Mutating a minibinder against FlhD

The target is the flagellar transcriptional regulator FlhD from Paraburkholderia fungorum.

Target sequence: MEEESDISDAIAKFNLSYLLLAQRMLREDRESGKRMLGVSDVLAGRICSLTSAEMEVLAQTEELVCQLRVHVAPGRA

Starting binder sequence: SSERERIKRAFNRFMDKVLEMLKDNEEEKELAELFDELGRTLLRKAKSVEEAKKFGKSFAEAVFNHFRPYIEEDPELMELFIKLLSALQ

This is the structural model for those sequences.
């Protein structure tokens, strides 16, 4: 019997790939990228500001990031 | 179950058409390929029809949000999307 890769692992792989692609699309053509991704200009800016480490953390949510607000304000106290 | 197979078939027919329509648009095709891989994996790993419907509904919403212009402009793609939604209900 094949044990499933955790559904969480599949979601994390998708999320990371999605965020990397989203950054590329927004950096190449901001207005077109916003339209393709369905995101506001504020969220587009936050996506473009994500570091690799931050994307890896966000990718590990168990929810699809393509429908979530991306939070990019690290270090708040 | 035959309901899970209907969901998978509706999903595959819809995504195959999306990917065909996007073959000349590399970034959108790449995005659609991510959705295709995720959807196939989730439907394959779902433990029940109910779980498959849950995953499919979240997937369908995300896909519509990203490919709406193509779905709205192509009657065949719209029909395939509606069939997918129907299978998920």
């Amino acid at each position: 019997m094949e044990e499933e890769s955790d559904i969480s692992d599949a979601i994390a792989k998708f999320n990371l790939s999605y965020l990397l692609l989203a950054q590329r699309m927004l950096r190449e053509d901001r207005e077109s990228g916003k339209r393709m991704l369905g995101v506001s200009d504020v969220l587009a800016g936050r996506i473009c500001s994500l570091t690799s480490a931050e994307m890896e953390v966000l990718a590990q949510t168990e929810e699809l990031v393509c429908q979530l607000r991306v939070h990019v304000a690290p270090g708040r106290a | 179950s035959s309901e899970r197979e209907r969901i998978k078939r509706a999903f595959n027919r819809f995504m195959d058409k999306v990917l065909e329509m996007l073959k000349d648009n590399e970034e959108e095709k790449e995005l659609a390929e991510l959705f295709d891989e995720l959807g196939r994996t989730l439907l394959r790993k779902a433990k029940s029809v109910e779980e498959a419907k849950k995953f499919g509904k979240s997937f369908a919403e995300a896909v519509f949000n990203h490919f709406r212009p193509y779905i709205e402009e192509d009657p065949e793609l719209m029909e395939l999307f509606i069939k997918l939604l129907s299978a998920l209900q």

All structures and binding effects described here are computed predictions, and none has been tested experimentally.

The first variant changed the binder's phenylalanine 35 to tyrosine, at a spot in helix 2 that packed against the target's Phe14 and Cys66. Predicted binding was weaker. Tyrosine kept those contacts, but the binder's His66 lost its hold on the target's Tyr18 and Cys66. The added hydroxyl may have crowded this nonpolar patch.

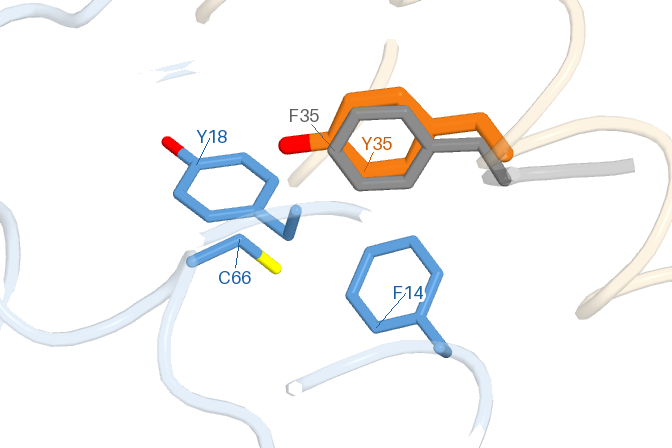
Phenylalanine 35 to tyrosine near Phe14, Tyr18 and Cys66, with the old side chain in gray, the new one in orange and target residues in blue. Throughout, dashed lines are the polar contacts of just the one model drawn; the text counts only contacts that most of the models share.

The next variant combined lysine 45 to phenylalanine with histidine 66 to arginine. Lys45, in helix 2, had rested on the target's Ile7, while His66, in helix 3, hydrogen-bonded to Tyr18 and packed against it, Leu37 and Cys66. The pair ranked far worse. No reliable bound arrangement emerged, leaving no contacts to show which mutation was responsible.

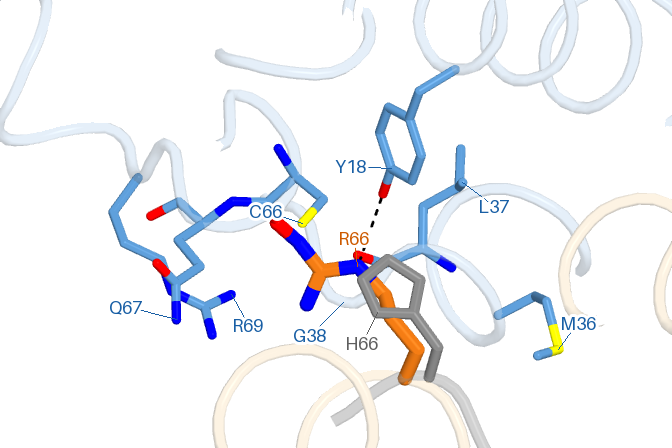
Histidine 66 to arginine, with target residues including Tyr18, Leu37 and Cys66.

Glutamate 28 to aspartate and leucine 34 to alanine shortened two side chains in helix 2. The glutamate had touched the target's Met36, and the leucine lay across Phe14, Ser17 and Tyr18. This variant fell far behind in the prediction, and its placement was uncertain. Removing leucine's nonpolar bulk is a plausible cause, though the aspartate may have contributed.

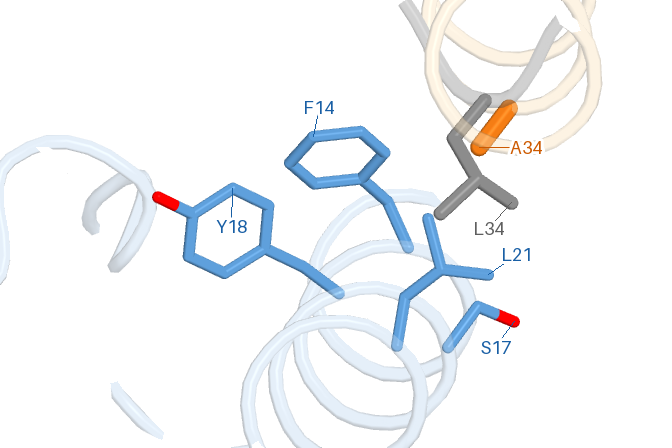
Leucine 34 to alanine beside the target's Phe14, Ser17, Tyr18 and Leu21.

Leucine 31 to glycine was paired with glutamate 37 to tyrosine, both in helix 2. Leu31 had packed on the target's Tyr18 and Leu21, and Glu37 formed a salt bridge with its Lys13. Predicted binding was much weaker, with no trustworthy model of the complex. Glycine removes a side chain and tends to destabilize helices, while tyrosine cannot replace a negative charge, so either could have hurt.

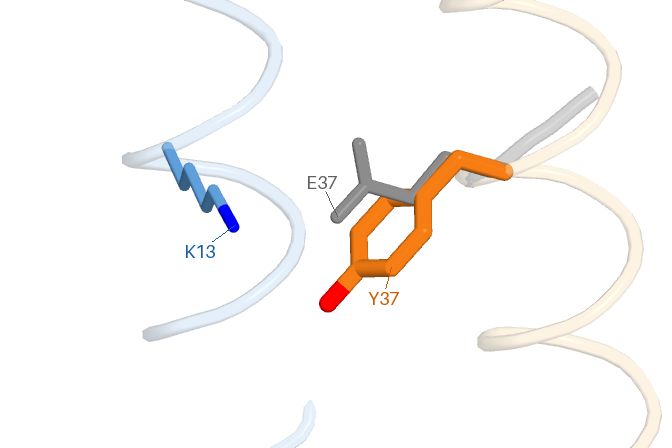
Glutamate 37 to tyrosine near the target's Lys13, with the variant laid onto the earlier design's pose.

Another helix 2 variant joined glutamate 27 to aspartate with leucine 42 to arginine. Glu27 had leaned on the target's Met25, close to the like charge of the target's Glu28, and Leu42 only grazed Ile7 and Ile11. It ranked far worse and could not be placed with confidence. Arginine may have been unwelcome beside the isoleucines, but its effect cannot be separated from that of the aspartate.

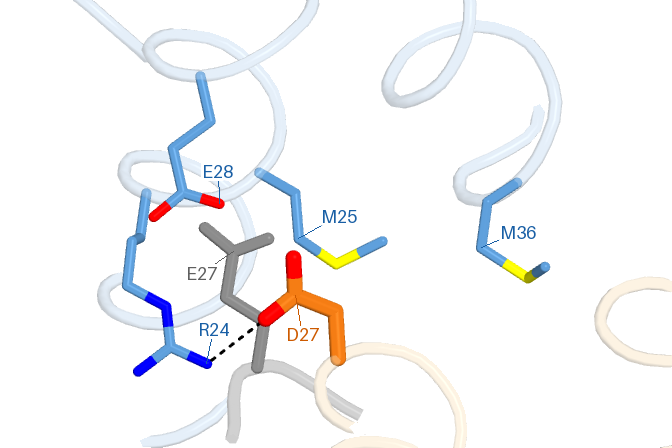
Glutamate 27 to aspartate near the target's Arg24, Met25, Glu28 and Met36.

Alanine 62 to serine altered a small helix 3 residue that sat against the target's Gln67. Predicted binding was about the same, so the starting design remained the running best. Serine hydrogen-bonded to Gln67, while the binder's Leu38 lost touch with the target's Ile11. A new hydrogen bond may offer little when it merely replaces one to water.

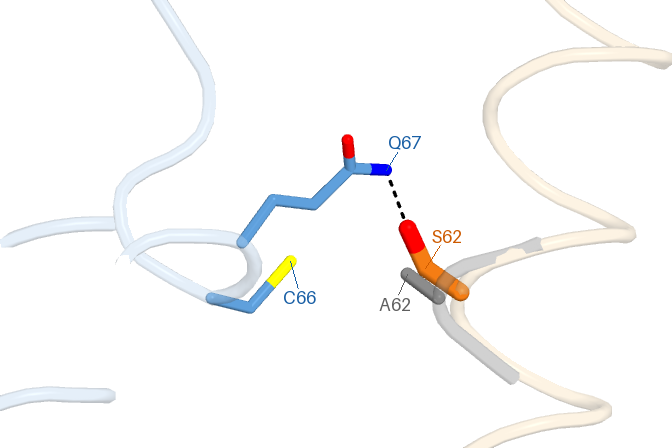
Alanine 62 to serine beside the target's Cys66 and Gln67.

Histidine 66 to glutamine, made alone, replaced the ring that touched the target's Tyr18, Leu37 and Cys66. Predicted binding was stronger, and this variant became the running best. Glutamine gave up the histidine's contacts and hydrogen-bonded to the backbone of the target's Met36. The binder's Asn65 also gained a hydrogen bond to Gln67, although its Leu38 slipped off Ile11. A flexible, neutral amide probably suited the backbone here better than the ring suited its former partners.

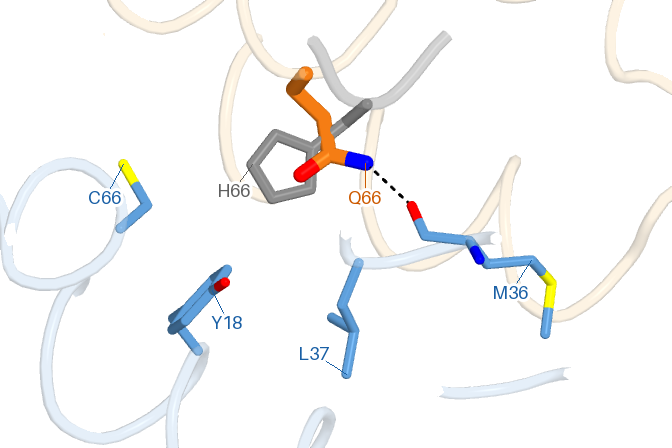
Histidine 66 to glutamine among the target's Tyr18, Met36, Leu37 and Cys66.

With Gln66 in place, leucine 31 to phenylalanine was combined with lysine 47 to tyrosine. The leucine had packed on the target's Tyr18 and Leu21, and the lysine, in a loop, touched Glu3. The variant came out behind in the prediction. Phe31 extended its reach to the target's Met25, Met36 and Leu37, and the binder's Phe35 and Gln66 picked up Tyr18. However, Tyr47 had no steady partner, and the binder's Asn65 lost its bond to Gln67. Crowding by the larger ring or the loss of a positive charge near Glu3 might have outweighed the added packing.

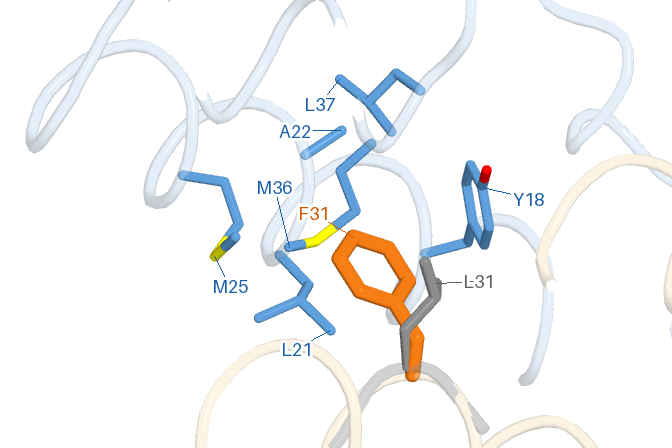
Leucine 31 to phenylalanine, with target residues including Tyr18, Leu21, Met25, Met36 and Leu37.

Glutamate 27 to histidine was then tried with leucine 34 to alanine. In the running best, Glu27 touched the target's Met25 and Met36, and Leu34 covered Phe14, Ser17 and Leu21. Predicted binding was far weaker. His27 kept Met25 and hydrogen-bonded to the target's Glu28, but Ala34 reached only Phe14, and the binder's Asn65 bond disappeared. Both variants containing Ala34 had fared very poorly, suggesting a need for leucine's bulk, although each carried a second mutation.

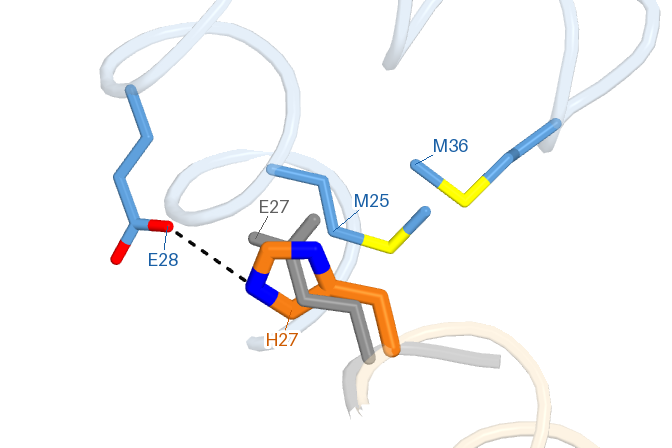
Glutamate 27 to histidine near the target's Met25, Glu28 and Met36.

Glutamate 27 to tyrosine, by itself, replaced the same acid lying against the target's methionines and near its Glu28. The ranking hardly moved, and the mutation was not kept. Tyrosine spread over the target's Leu21, Met25, Glu28 and Met36 and hydrogen-bonded to that glutamate, while the binder's Leu31 and Leu34 gained packing. The contacts do not explain why this apparently good match brought no clear benefit.

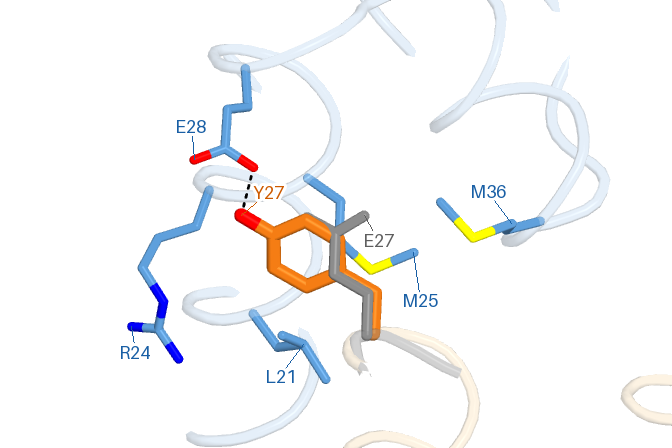
Glutamate 27 to tyrosine with the target's Leu21, Arg24, Met25, Glu28 and Met36.

Phenylalanine 55 to tyrosine added a hydroxyl to a helix 3 ring that packed on the target's Ile7. Predicted binding was essentially unchanged, and phenylalanine stayed. Tyrosine held the same contact, so there seemed to be room for the hydroxyl. Elsewhere, the binder's Lys45 gained a salt bridge to Asp6 and its Leu34 lost contact with Leu21.

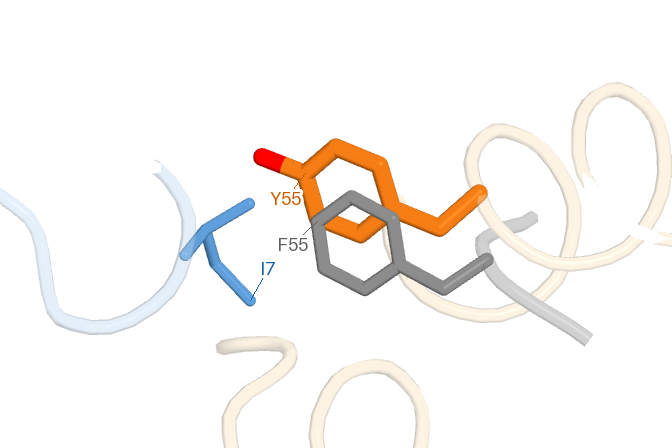
Phenylalanine 55 to tyrosine beside the target's Ile7.

Glutamate 27 to tyrosine returned alongside serine 58 to methionine. Glu27 still lay against the target's Met25 and Met36, while Ser58, in helix 3, scarcely reached Leu64 in a target loop. The pair ranked better and became the running best. Tyr27 made the same contacts as when tried alone, and Met58 packed on Leu64. The binder's Leu34 also regained Tyr18, and its Lys47 formed a salt bridge with Glu3. Since tyrosine alone had made little difference, the longer, nonpolar methionine probably mattered, though it may have needed the tyrosine too.

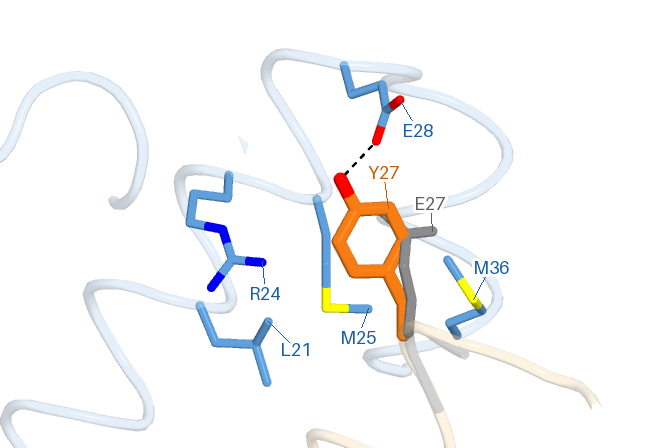
Glutamate 27 to tyrosine in the double mutant, near the target's Leu21, Arg24, Met25, Glu28 and Met36.

On this new background, arginine 13 to glutamate reversed a charge in helix 1 that had no steady contact with the target. The variant came out level in the prediction and was set aside. Glutamate found no partner either, which probably explains the tolerance, although the binder's Leu31 gained contacts with the target's Met25 and Leu37.

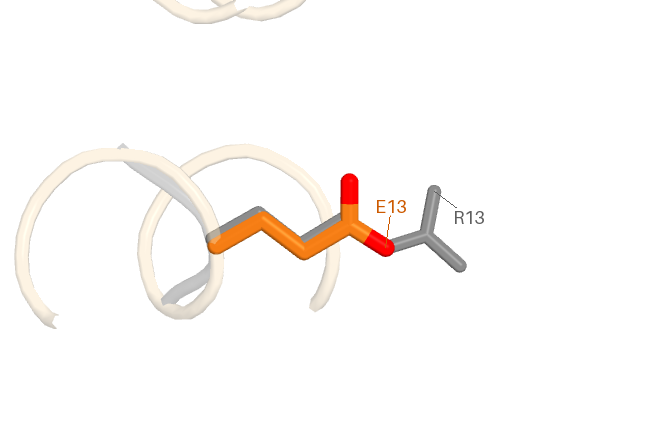
Arginine 13 to glutamate, with no target residue close enough to be drawn.

Glutamate 30 to leucine and lysine 45 to arginine came together in helix 2. Glu30 had packed on the target's Leu21 and formed a salt bridge with Arg24, while Lys45 touched Asp6 and Ile7. Predicted binding stayed about the same, and neither mutation was adopted. Leu30 kept the packing but gave up the salt bridge. Arg45 retained lysine's contacts and added a hydrogen bond to the backbone of Asp6. Either both changes mattered little or their effects cancelled.

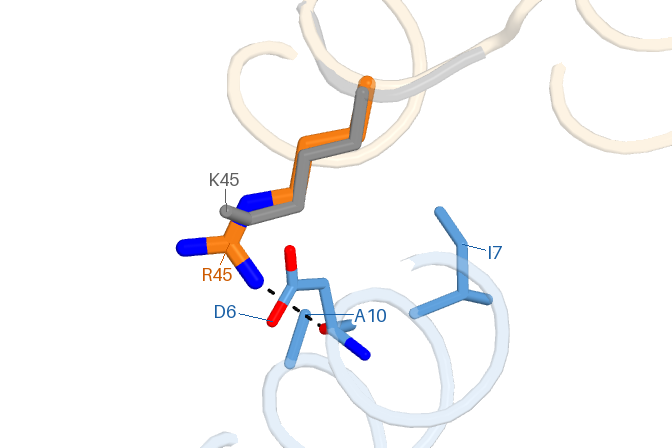
Lysine 45 to arginine beside the target's Asp6, Ile7 and Ala10.

Arginine 40 to lysine swapped positive side chains at a helix 2 position with no lasting target contact. It ranked about even with the running best, which was retained. Lysine also stayed clear of the target, so there was presumably little to gain or lose.

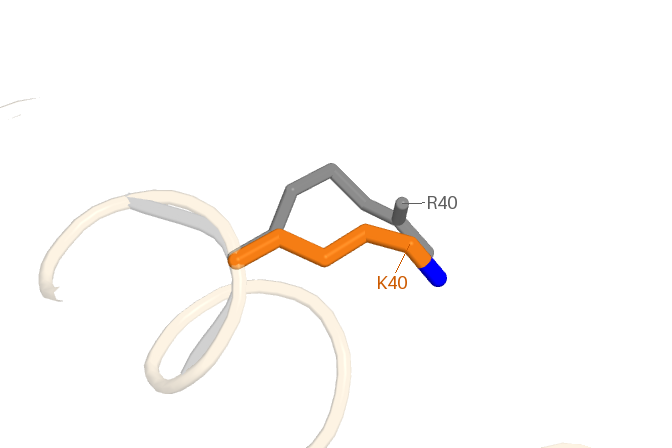
Arginine 40 to lysine, with no target residue near enough to show.

Threonine 41 to isoleucine changed a helix 2 residue that just brushed the target's Ala10. Predicted binding showed no clear change, and threonine remained. Isoleucine packed against Ala10, but the binder's Leu34 lost Leu21 and its Lys47 lost the salt bridge to Glu3, perhaps offsetting a small local gain.

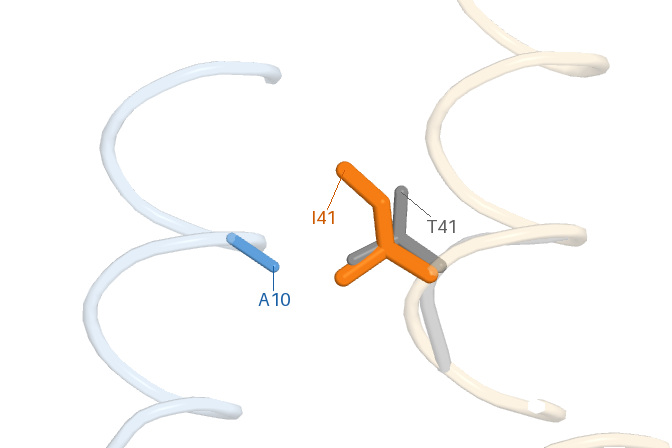
Threonine 41 to isoleucine beside the target's Ala10.

Phenylalanine 35 to aspartate put a short acid in place of the ring packed against the target's Phe14 and Cys66. Predicted binding was much weaker. Aspartate barely reached Phe14, and the binder also lost the Leu34 contact with Tyr18 and the Lys47 salt bridge. Together with the earlier tyrosine result, this suggests that the site prefers a large, wholly nonpolar side chain.

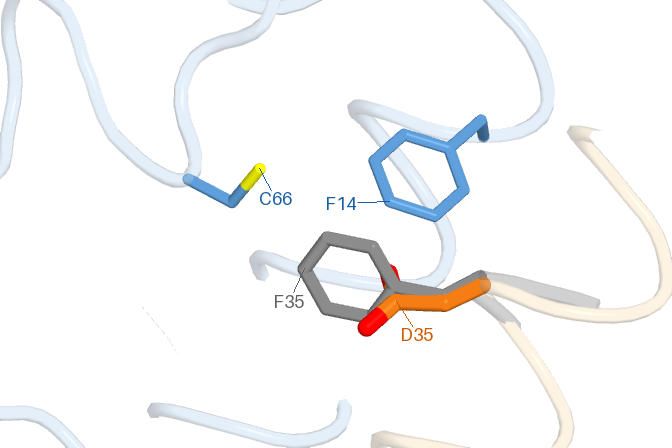
Phenylalanine 35 to aspartate near the target's Phe14 and Cys66.

Leucine 38 to valine was combined with glutamate 61 to aspartate. Leu38, in helix 2, had packed on the target's Phe14 and Leu64, while Glu61, in helix 3, lightly touched Gln67. The variant ranked worse. Valine kept Phe14 but no longer reached Leu64. Asp61 hydrogen-bonded to Gln67, while the binder's Asn65 lost its own bond there and Lys47 lost its salt bridge. Poorer coverage of Leu64 is a plausible reason, but the two mutations were not separated.

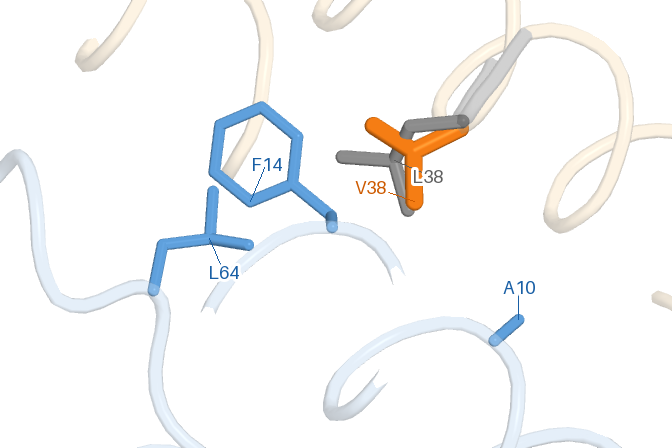
Leucine 38 to valine among the target's Ala10, Phe14 and Leu64.

The best design overall carried histidine 66 to glutamine, glutamate 27 to tyrosine and serine 58 to methionine. It ranked far better than the start, and its interface was predicted with confidence.

Final binder sequence: SSERERIKRAFNRFMDKVLEMLKDNEYEKELAELFDELGRTLLRKAKSVEEAKKFGKMFAEAVFNQFRPYIEEDPELMELFIKLLSALQ

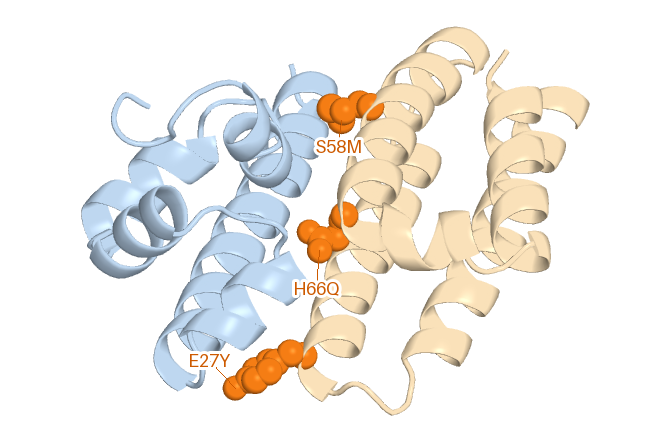
The whole final complex, with the target in pale blue, the binder in pale orange and the side chains that differ from the start as orange spheres.

For this target, the predictions favor a nonpolar face on the binder's helix 2, with Leu31, Leu34, Phe35 and Leu38 covering the target's Phe14, Tyr18, Leu21, Leu64 and Cys66. The evidence is most direct for phenylalanine at position 35, since the leucines were changed only in pairs. The binder's Leu42 and Phe55 extend this face to the target's Ile7, and methionine at 58 appears to help by reaching Leu64.

Around that core, the models favor neutral glutamine at binder position 66, bonding to the backbone of the target's Met36, with the binder's Asn65 bonding to Gln67. Tyrosine at 27 fits against the target's Met25 and Glu28, though it offered no clear gain alone. The binder's Lys47 pairs with Glu3 and its Glu30 with Arg24, but neither salt bridge was shown to be essential, and binder positions 13 and 40 tolerated the changes tried. The predictions argue against adding polarity at 35, shrinking the core leucines, or assuming that an extra contact will improve a design.